Designing a minibinder against a Hyphomicrobiales response regulator

The target was a response regulator from Hyphomicrobiales, possibly a single domain of the protein.

Target sequence: MGSDIVVLVVEDDVFQRLLAVDLVEAAGFTALEAKSGDEALKVLENRADISILFTDVRMPGDTNGLQLARFVSERYPCVQIIIVSGDTSPTDTSMPLGSAFFAKPYRDEQITRTLNRFATLH

Starting binder sequence: NKRREIKRTKRKAERVKRRIELAEILLEILKQNDSEENKELYKQLKELLPRLKKRYKIFQIMIKILSQ

Here is the predicted structure of the unmutated complex.
Amino acid sequence: MGSDIVVLVVEDDVFQRLLAVDLVEAAGFTALEAKSGDEALKVLENRADISILFTDVRMPGDTNGLQLARFVSERYPCVQIIIVSGDTSPTDTSMPLGSAFFAKPYRDEQITRTLNRFATLH
Amino acid sequence: NKRREIKRTKRKAERVKRRIELAEILLEILKQNDSEENKELYKQLKELLPRLKKRYKIFQIMIKILSQ
């Protein structure tokens, strides 16, 4: 089938970003990258074919991953969202409906399973 | 059609090529700044690099086939 699932990986740490991108590509999907929430927003404005946002919560700058996820859920409602965080404290987190959350360290299989599930919703 | 697919595949290949170059630079940095906390990162990048090179080769083969 000609469906090319495009995942936008948002991660400020270069090592973690390379590893996340590899995970996406090993699952058979196309990975795009952003180093910050602001860069992610620019990519989203220039690409209509992004199906999944895969973002870390903590990033430098004014836009963290939760803020990014909320903006995307409102502006791009067909984009599925995966959120990963090193902070495992129970918070009153207003995550978008239908988003998936994983605490770091996560196992590759957790992300791959979610990527495949979200790809079927496309 | 083939022309769009060639262009798309070339863009994918170029992104992978840049990731290969970055991974090689990062491996050198980790080697020069060898610390215990960096050893796991070094191992992960060493395992990543051959996977990236294989992807790059596959994309190059696809471009060649599509260009026939």

Every structure and every effect on binding described here was computed by a predictive model, and none was measured.

We began with the starting design as the baseline and the mutant L22E/R55F. Leu22, in the binder's first helix, lay against the target's Val14 and Leu18, while Arg55, in the second, formed salt bridges with the target's Asp22 and Glu25. The modelled interaction got much weaker, and the binder could not be placed reliably. A charge had entered a greasy contact and another had left an acidic patch, so either edit could have been responsible.

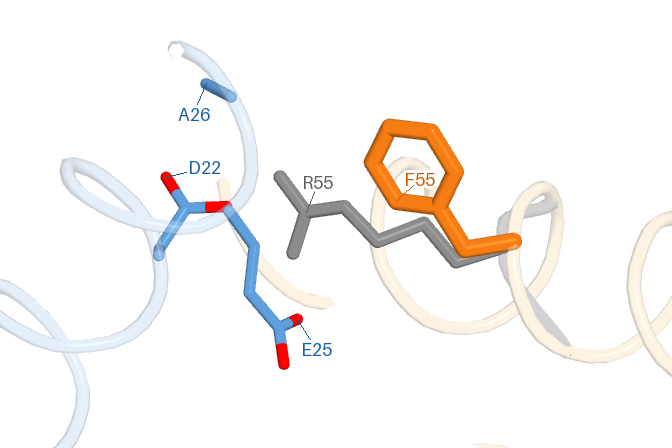
R55F is laid onto the earlier design's pose near the target's Asp22, Glu25 and Ala26, with the old side chain gray, the new one orange and target residues blue. The close-ups each come from a single predicted structure, whose polar contacts are dashed; a bond that most other predictions lack is treated as absent in the text.

The mutant R51Q changed a second-helix arginine that paired with the target's Asp22. The result was a far weaker modelled interaction, with no dependable bound arrangement. Glutamine can donate hydrogen bonds but is shorter and neutral, which suggested that this aspartate needed the arginine's charge, its reach, or both.

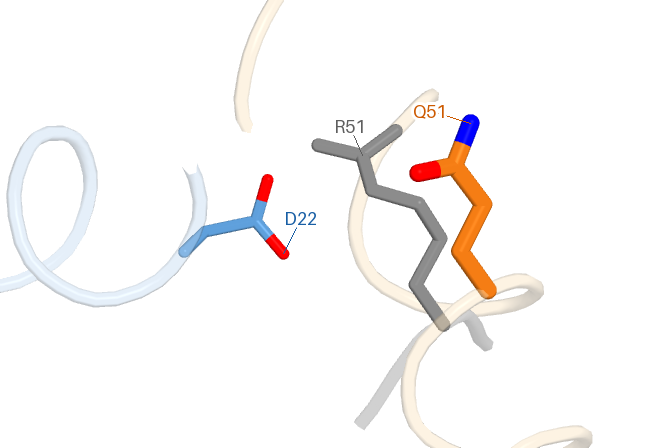
R51Q is shown with the target's Asp22.

One residue along came L52K, at a binder leucine that had no consistent contact with the target. The modelled interaction got stronger, and this mutant became the baseline. Lys52 rested against the target's Asp22 and formed salt bridges with both it and Glu25. Elsewhere in the binder, Arg55 gave up its bridge to Asp22, Leu22 lost the target's Leu18, and Leu45 picked it up. The gain probably came from turning an idle hydrophobic position into a partner for the acidic patch.

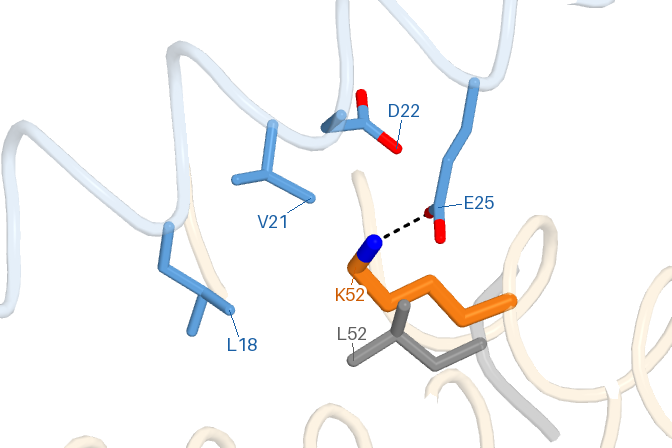
L52K is shown with the target's Leu18, Val21, Asp22 and Glu25.

K12Y/V16T altered the binder's first helix, where Lys12 had a salt bridge to Asp4 in a target loop and Val16 only grazed the target's Glu25. This weakened the modelled interaction. Tyr12 made a hydrogen bond to Asp4, Thr16 had no lasting contact, and the binder's Leu22 regained the target's Leu18. Trading an ion pair for a neutral hydrogen bond may have cost something, although the threonine, which suits helices rather poorly, could have contributed too.

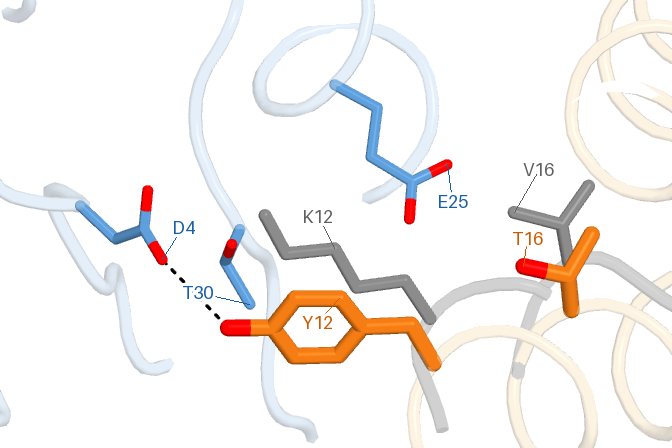
K12Y and V16T are shown with the target's Asp4, Glu25 and Thr30.

In L48V, the edit fell on a second-helix leucine that leaned against the target's Asp22. The modelled interaction was essentially unchanged, and we kept the baseline. Valine held the same contact, while the binder's Lys52 lost its bridge to Asp22 and touched the target's Leu18. Position 48 apparently had room for a smaller hydrophobic side chain.

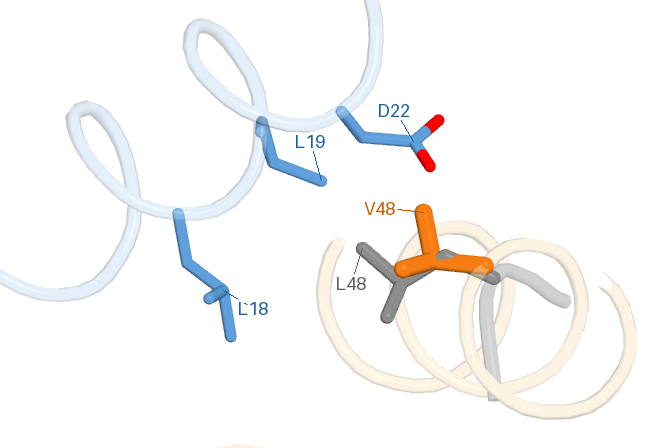
L48V is shown with the target's Leu18, Leu19 and Asp22.

Next was K12R/R19E. The binder's Lys12 paired with the target's Asp4. Arg19, also in the first helix, lay along the target's Leu18, Val21 and Ala31, formed salt bridges with Glu25 and Glu33, and hydrogen-bonded to the backbone of Ala31. The modelled interaction became far weaker, and no trustworthy complex emerged. Since K12R preserved its charge, the likelier cause was R19E, which would have put a carboxylate between two target glutamates.

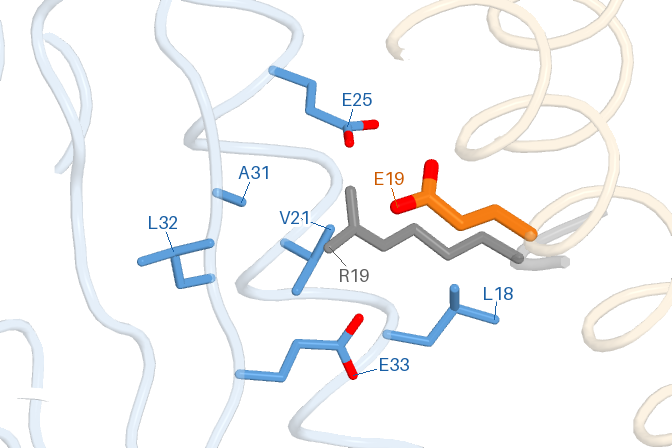
R19E is shown with the target's Leu18, Val21, Glu25, Ala31, Leu32 and Glu33.

R8I/R19E combined that same edit at the binder's Arg19 with one at Arg8, a first-helix residue with no regular target contact. Again the modelled interaction was much weaker and the binder's placement uncertain. R19E had not been tested alone, but the same result with two different companions pointed toward it. Arginine seemed well suited here, with an aliphatic stem for the target's hydrophobic residues and a charged tip that could join the target's helix to the neighbouring strand.

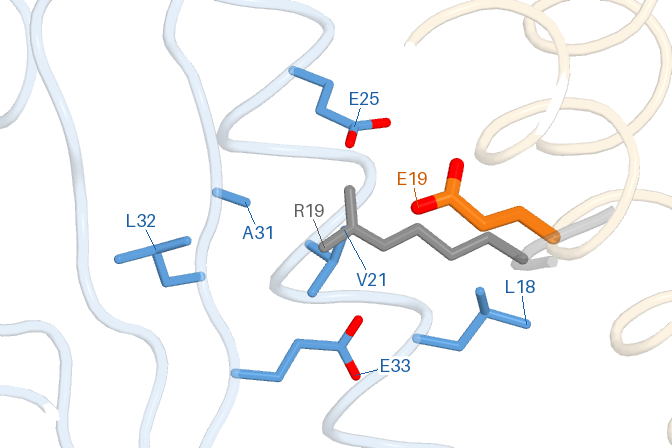
R19E is drawn among the target's Leu18, Val21, Glu25, Ala31, Leu32 and Glu33.

The mutant L30V/K52N shortened the binder's Leu30, which touched the target's Phe15 from the first helix, and replaced Lys52, the partner of the target's Asp22 and Glu25. We saw a large weakening of the modelled interaction, without a convincing bound position. Asparagine could not supply the salt bridges, and valine may have fallen short of the phenyl ring. The starting design had managed without a lysine at 52, so the lost charge was probably not the whole explanation.

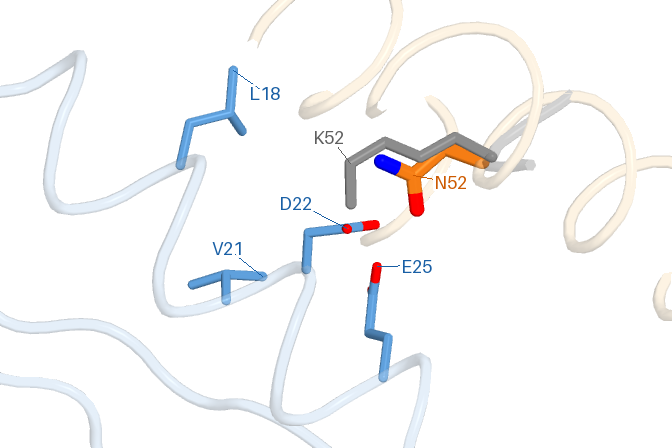
K52N is laid onto the earlier design's pose near the target's Leu18, Val21, Asp22 and Glu25.

I6L changed an isoleucine early in the binder's first helix that did not engage the target. It left the modelled interaction about where it was, and the baseline stood. Leucine made no stable contact either, as one might expect of a conservative swap outside the interface.

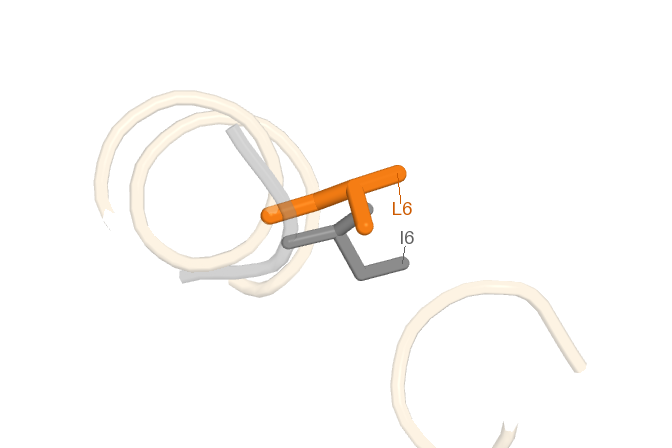
I6L is shown with no target residue close enough to be drawn.

For L26K/K52Q, the original binder residues were Leu26, which sat against the target's Val14 and Phe15 from the first helix, and Lys52, which bridged to the target's Asp22 and Glu25. The modelled interaction weakened sharply. Lys26 kept only Phe15, and Gln52 replaced the salt bridges with hydrogen bonds. The binder also shifted, so that its Lys12 lost the target's Asp4 and its Glu47 came near the like-charged Asp108 of the target. Both the hydrophobic and the acidic patch seemed less well matched, and their shares could not be separated.

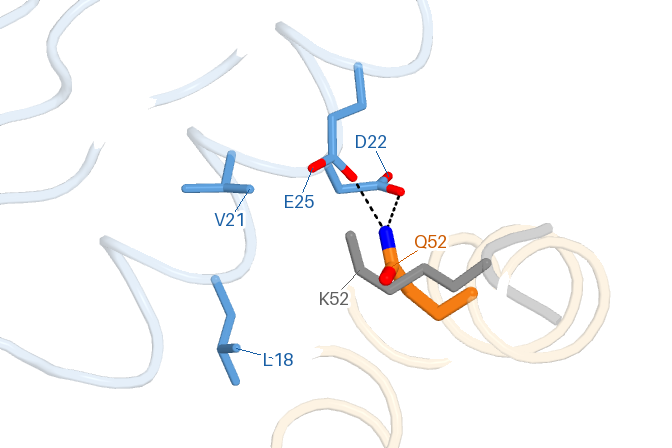
K52Q is shown with the target's Leu18, Val21, Asp22 and Glu25.

L22F/L41A enlarged the binder's Leu22, then touching the target's Val14, and trimmed the second helix's Leu41, which touched the target's Phe15. Together these made the modelled interaction much weaker. Phe22 reached both Val14 and Leu18, and Ala41 still met Phe15, but the binder's Arg19, Leu26 and Leu45 lost their contacts with the target's Leu18, Val14 and Phe15, respectively. The ring may have crowded its neighbours, or the alanine may have left a hollow.

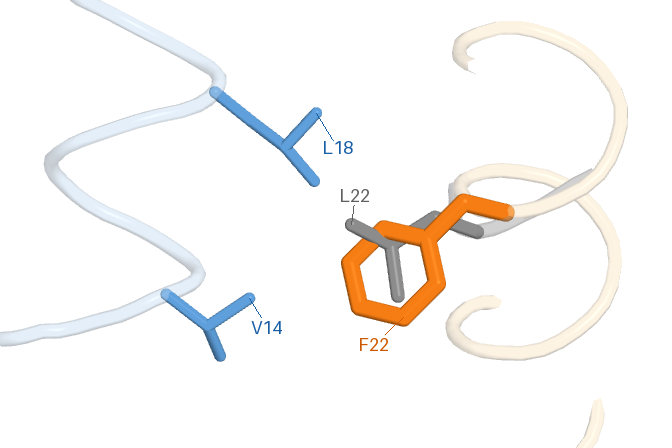
L22F is shown with the target's Val14 and Leu18.

With R55S we turned to a binder arginine that lay along the target's Glu25 and formed a salt bridge with it. The modelled interaction came out far weaker. Serine made no persistent contact, and the binder's Arg15 was no longer close to the target's Arg47, though easing that like-charge pairing evidently did not compensate. This single edit suggested that position 55 needed a long, positive side chain, in keeping with the earlier mutant that carried phenylalanine there.

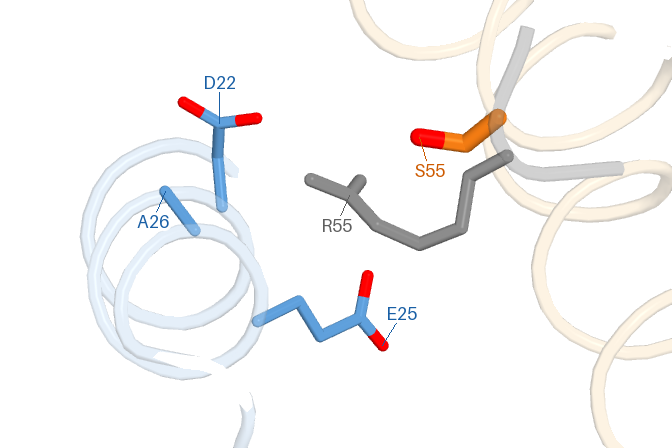
R55S is shown with the target's Asp22, Glu25 and Ala26.

Both edits of E40K/L45I lay in the binder's second helix. Glu40 had no settled target contact, and Leu45 nestled against the target's Phe15 and Leu18. The pair strengthened the modelled interaction and was carried forward, with L52K, as the new baseline. Ile45 touched the same residues as the leucine had, and Lys40 stayed out of contact, so the contacts did not explain the gain. A better fit for isoleucine or a more positive binder facing an acidic surface were both possible, and neither edit was tested alone.

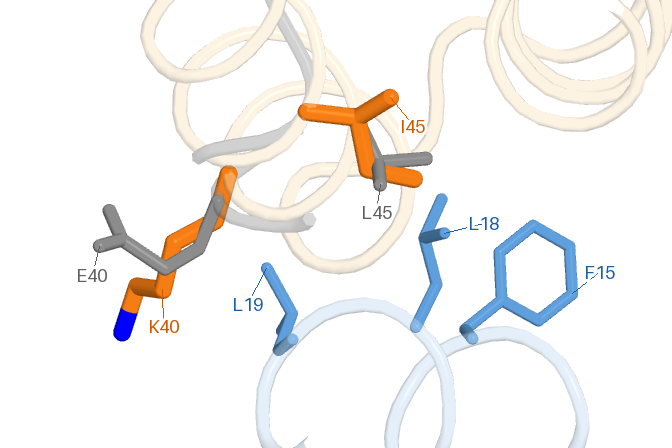
L45I and E40K are shown with the target's Phe15, Leu18 and Leu19.

L26D edited the binder leucine that covered the target's Val14 and Phe15. The modelled interaction got much weaker, and the prediction found no credible way to seat the binder. Burying a short, charged side chain against these nonpolar residues would strip away its water without offering a partner, which was the likely problem.

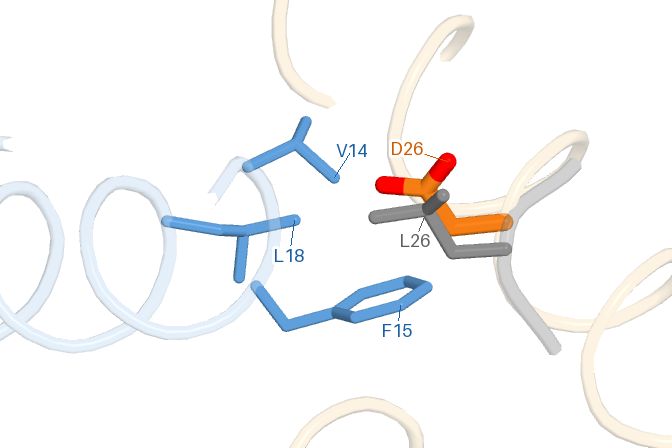
L26D is shown with the target's Val14, Phe15 and Leu18.

L26Y replaced the same leucine, over the target's Val14 and Phe15, with an aromatic residue. The modelled interaction was weaker, though less drastically than with aspartate. Tyr26 kept both contacts and added the target's Leu18, but the binder's Arg19 lost Leu18 and its Leu22 lost Val14. The larger ring seemed to gain ground at its neighbours' expense. Taken with the aspartate and lysine mutants, this suggested a site for a nonpolar side chain of moderate size.

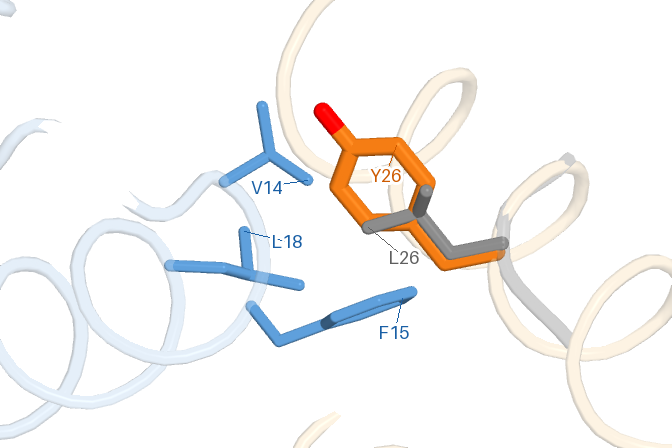
L26Y is shown with the target's Val14, Phe15 and Leu18.

The mutant K2R/P50G changed Lys2, at the start of the binder's first helix, and Pro50, within the second, neither of which held a contact with the target. A far weaker modelled interaction followed. The new residues made no contacts either, while the binder's Ile45 gained the target's Leu19 and its Leu48 gained Leu18 and Leu19. Those contacts did not account for the loss. Perhaps flexible glycine altered a helix shape that proline had set, but the two edits were not separated.

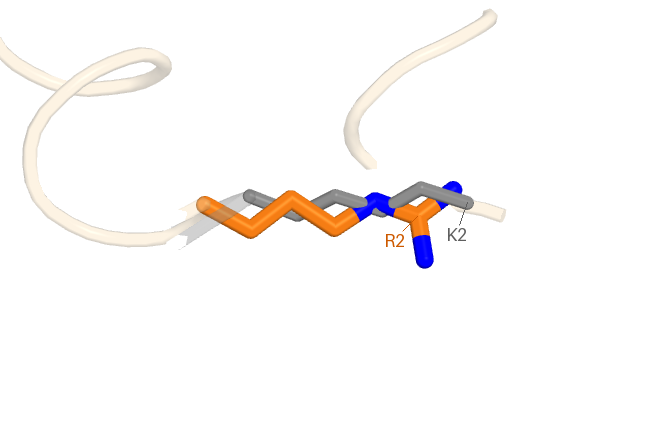
K2R is shown with no target residue near enough to be drawn.

L41Y/R55Q replaced the binder's Leu41, beside the target's Phe15, and Arg55, the partner of the target's Glu25. Here the modelled interaction got weaker. Tyr41 touched the target's Phe15, Gln16 and Leu19 and hydrogen-bonded to Gln16, whereas Gln55 had no reliable contact, and the binder's Arg19 no longer rested against the target's Ala31. The missing salt bridge at 55 was a plausible cause. The loss was milder than with R55S, but we could not tell whether the tyrosine had softened it.

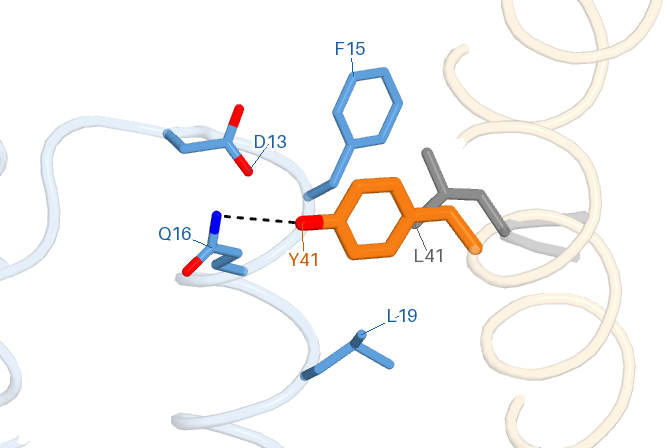
L41Y is shown with the target's Asp13, Phe15, Gln16 and Leu19.

V16K changed the first-helix valine that only brushed the target's Glu25. It made the modelled interaction much weaker and left the binder without a well-defined position. The old contact did little to explain this, since a lysine near a glutamate might have seemed favourable. Both mutants that replaced Val16 had lost ground, so the valine may have supported the binder's own packing or the placement of its Arg19.

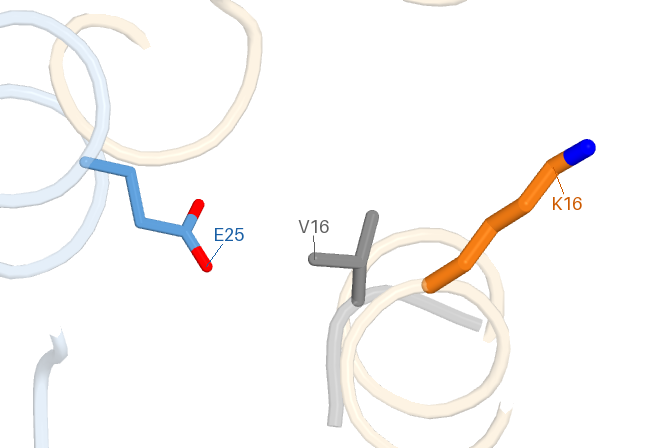
V16K is laid onto the earlier design's pose near the target's Glu25.

The best design overall was therefore E40K/L45I/L52K. Its modelled interaction was much stronger than that of the starting design, and its interface was predicted with confidence.

Final binder sequence: NKRREIKRTKRKAERVKRRIELAEILLEILKQNDSEENKKLYKQIKELLPRKKKRYKIFQIMIKILSQ

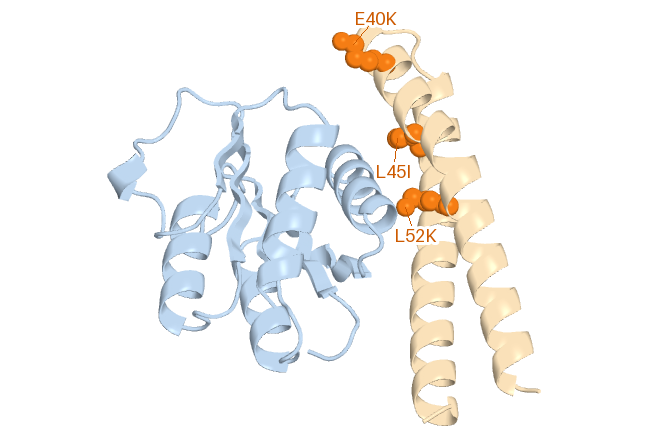
The whole final complex is shown with the target pale blue, the binder pale orange and the side chains that differ from the start as orange spheres.

What the predictions favored against this target was a binder matched to two adjoining surfaces. The hydrophobic one, around the target's Val14, Phe15 and Leu18, was best served by medium aliphatic side chains: leucine at binder positions 22, 26, 30 and 41, and isoleucine or leucine at 45. Nearby, position 48 accepted leucine or valine. The acidic one, made of the target's Asp22, Glu25 and Glu33, called for long, positive side chains: arginine at binder positions 19, 51 and 55, and lysine at 52. At the edge, the binder's Lys12 and, in the final design, Arg8 paired with the target's Asp4.

The predictions argued against putting charges into the hydrophobic patch, crowding it with aromatic rings at 22 or 26, and neutralizing or reversing the charges facing the acidic patch, with the single edits at 26, 51 and 55 giving the firmest evidence. They also favored leaving the binder's Val16 and probably Pro50 alone, and they did not favor added positive charge everywhere. It helped most clearly at position 52, where a previously unengaged position could reach the target's carboxylates.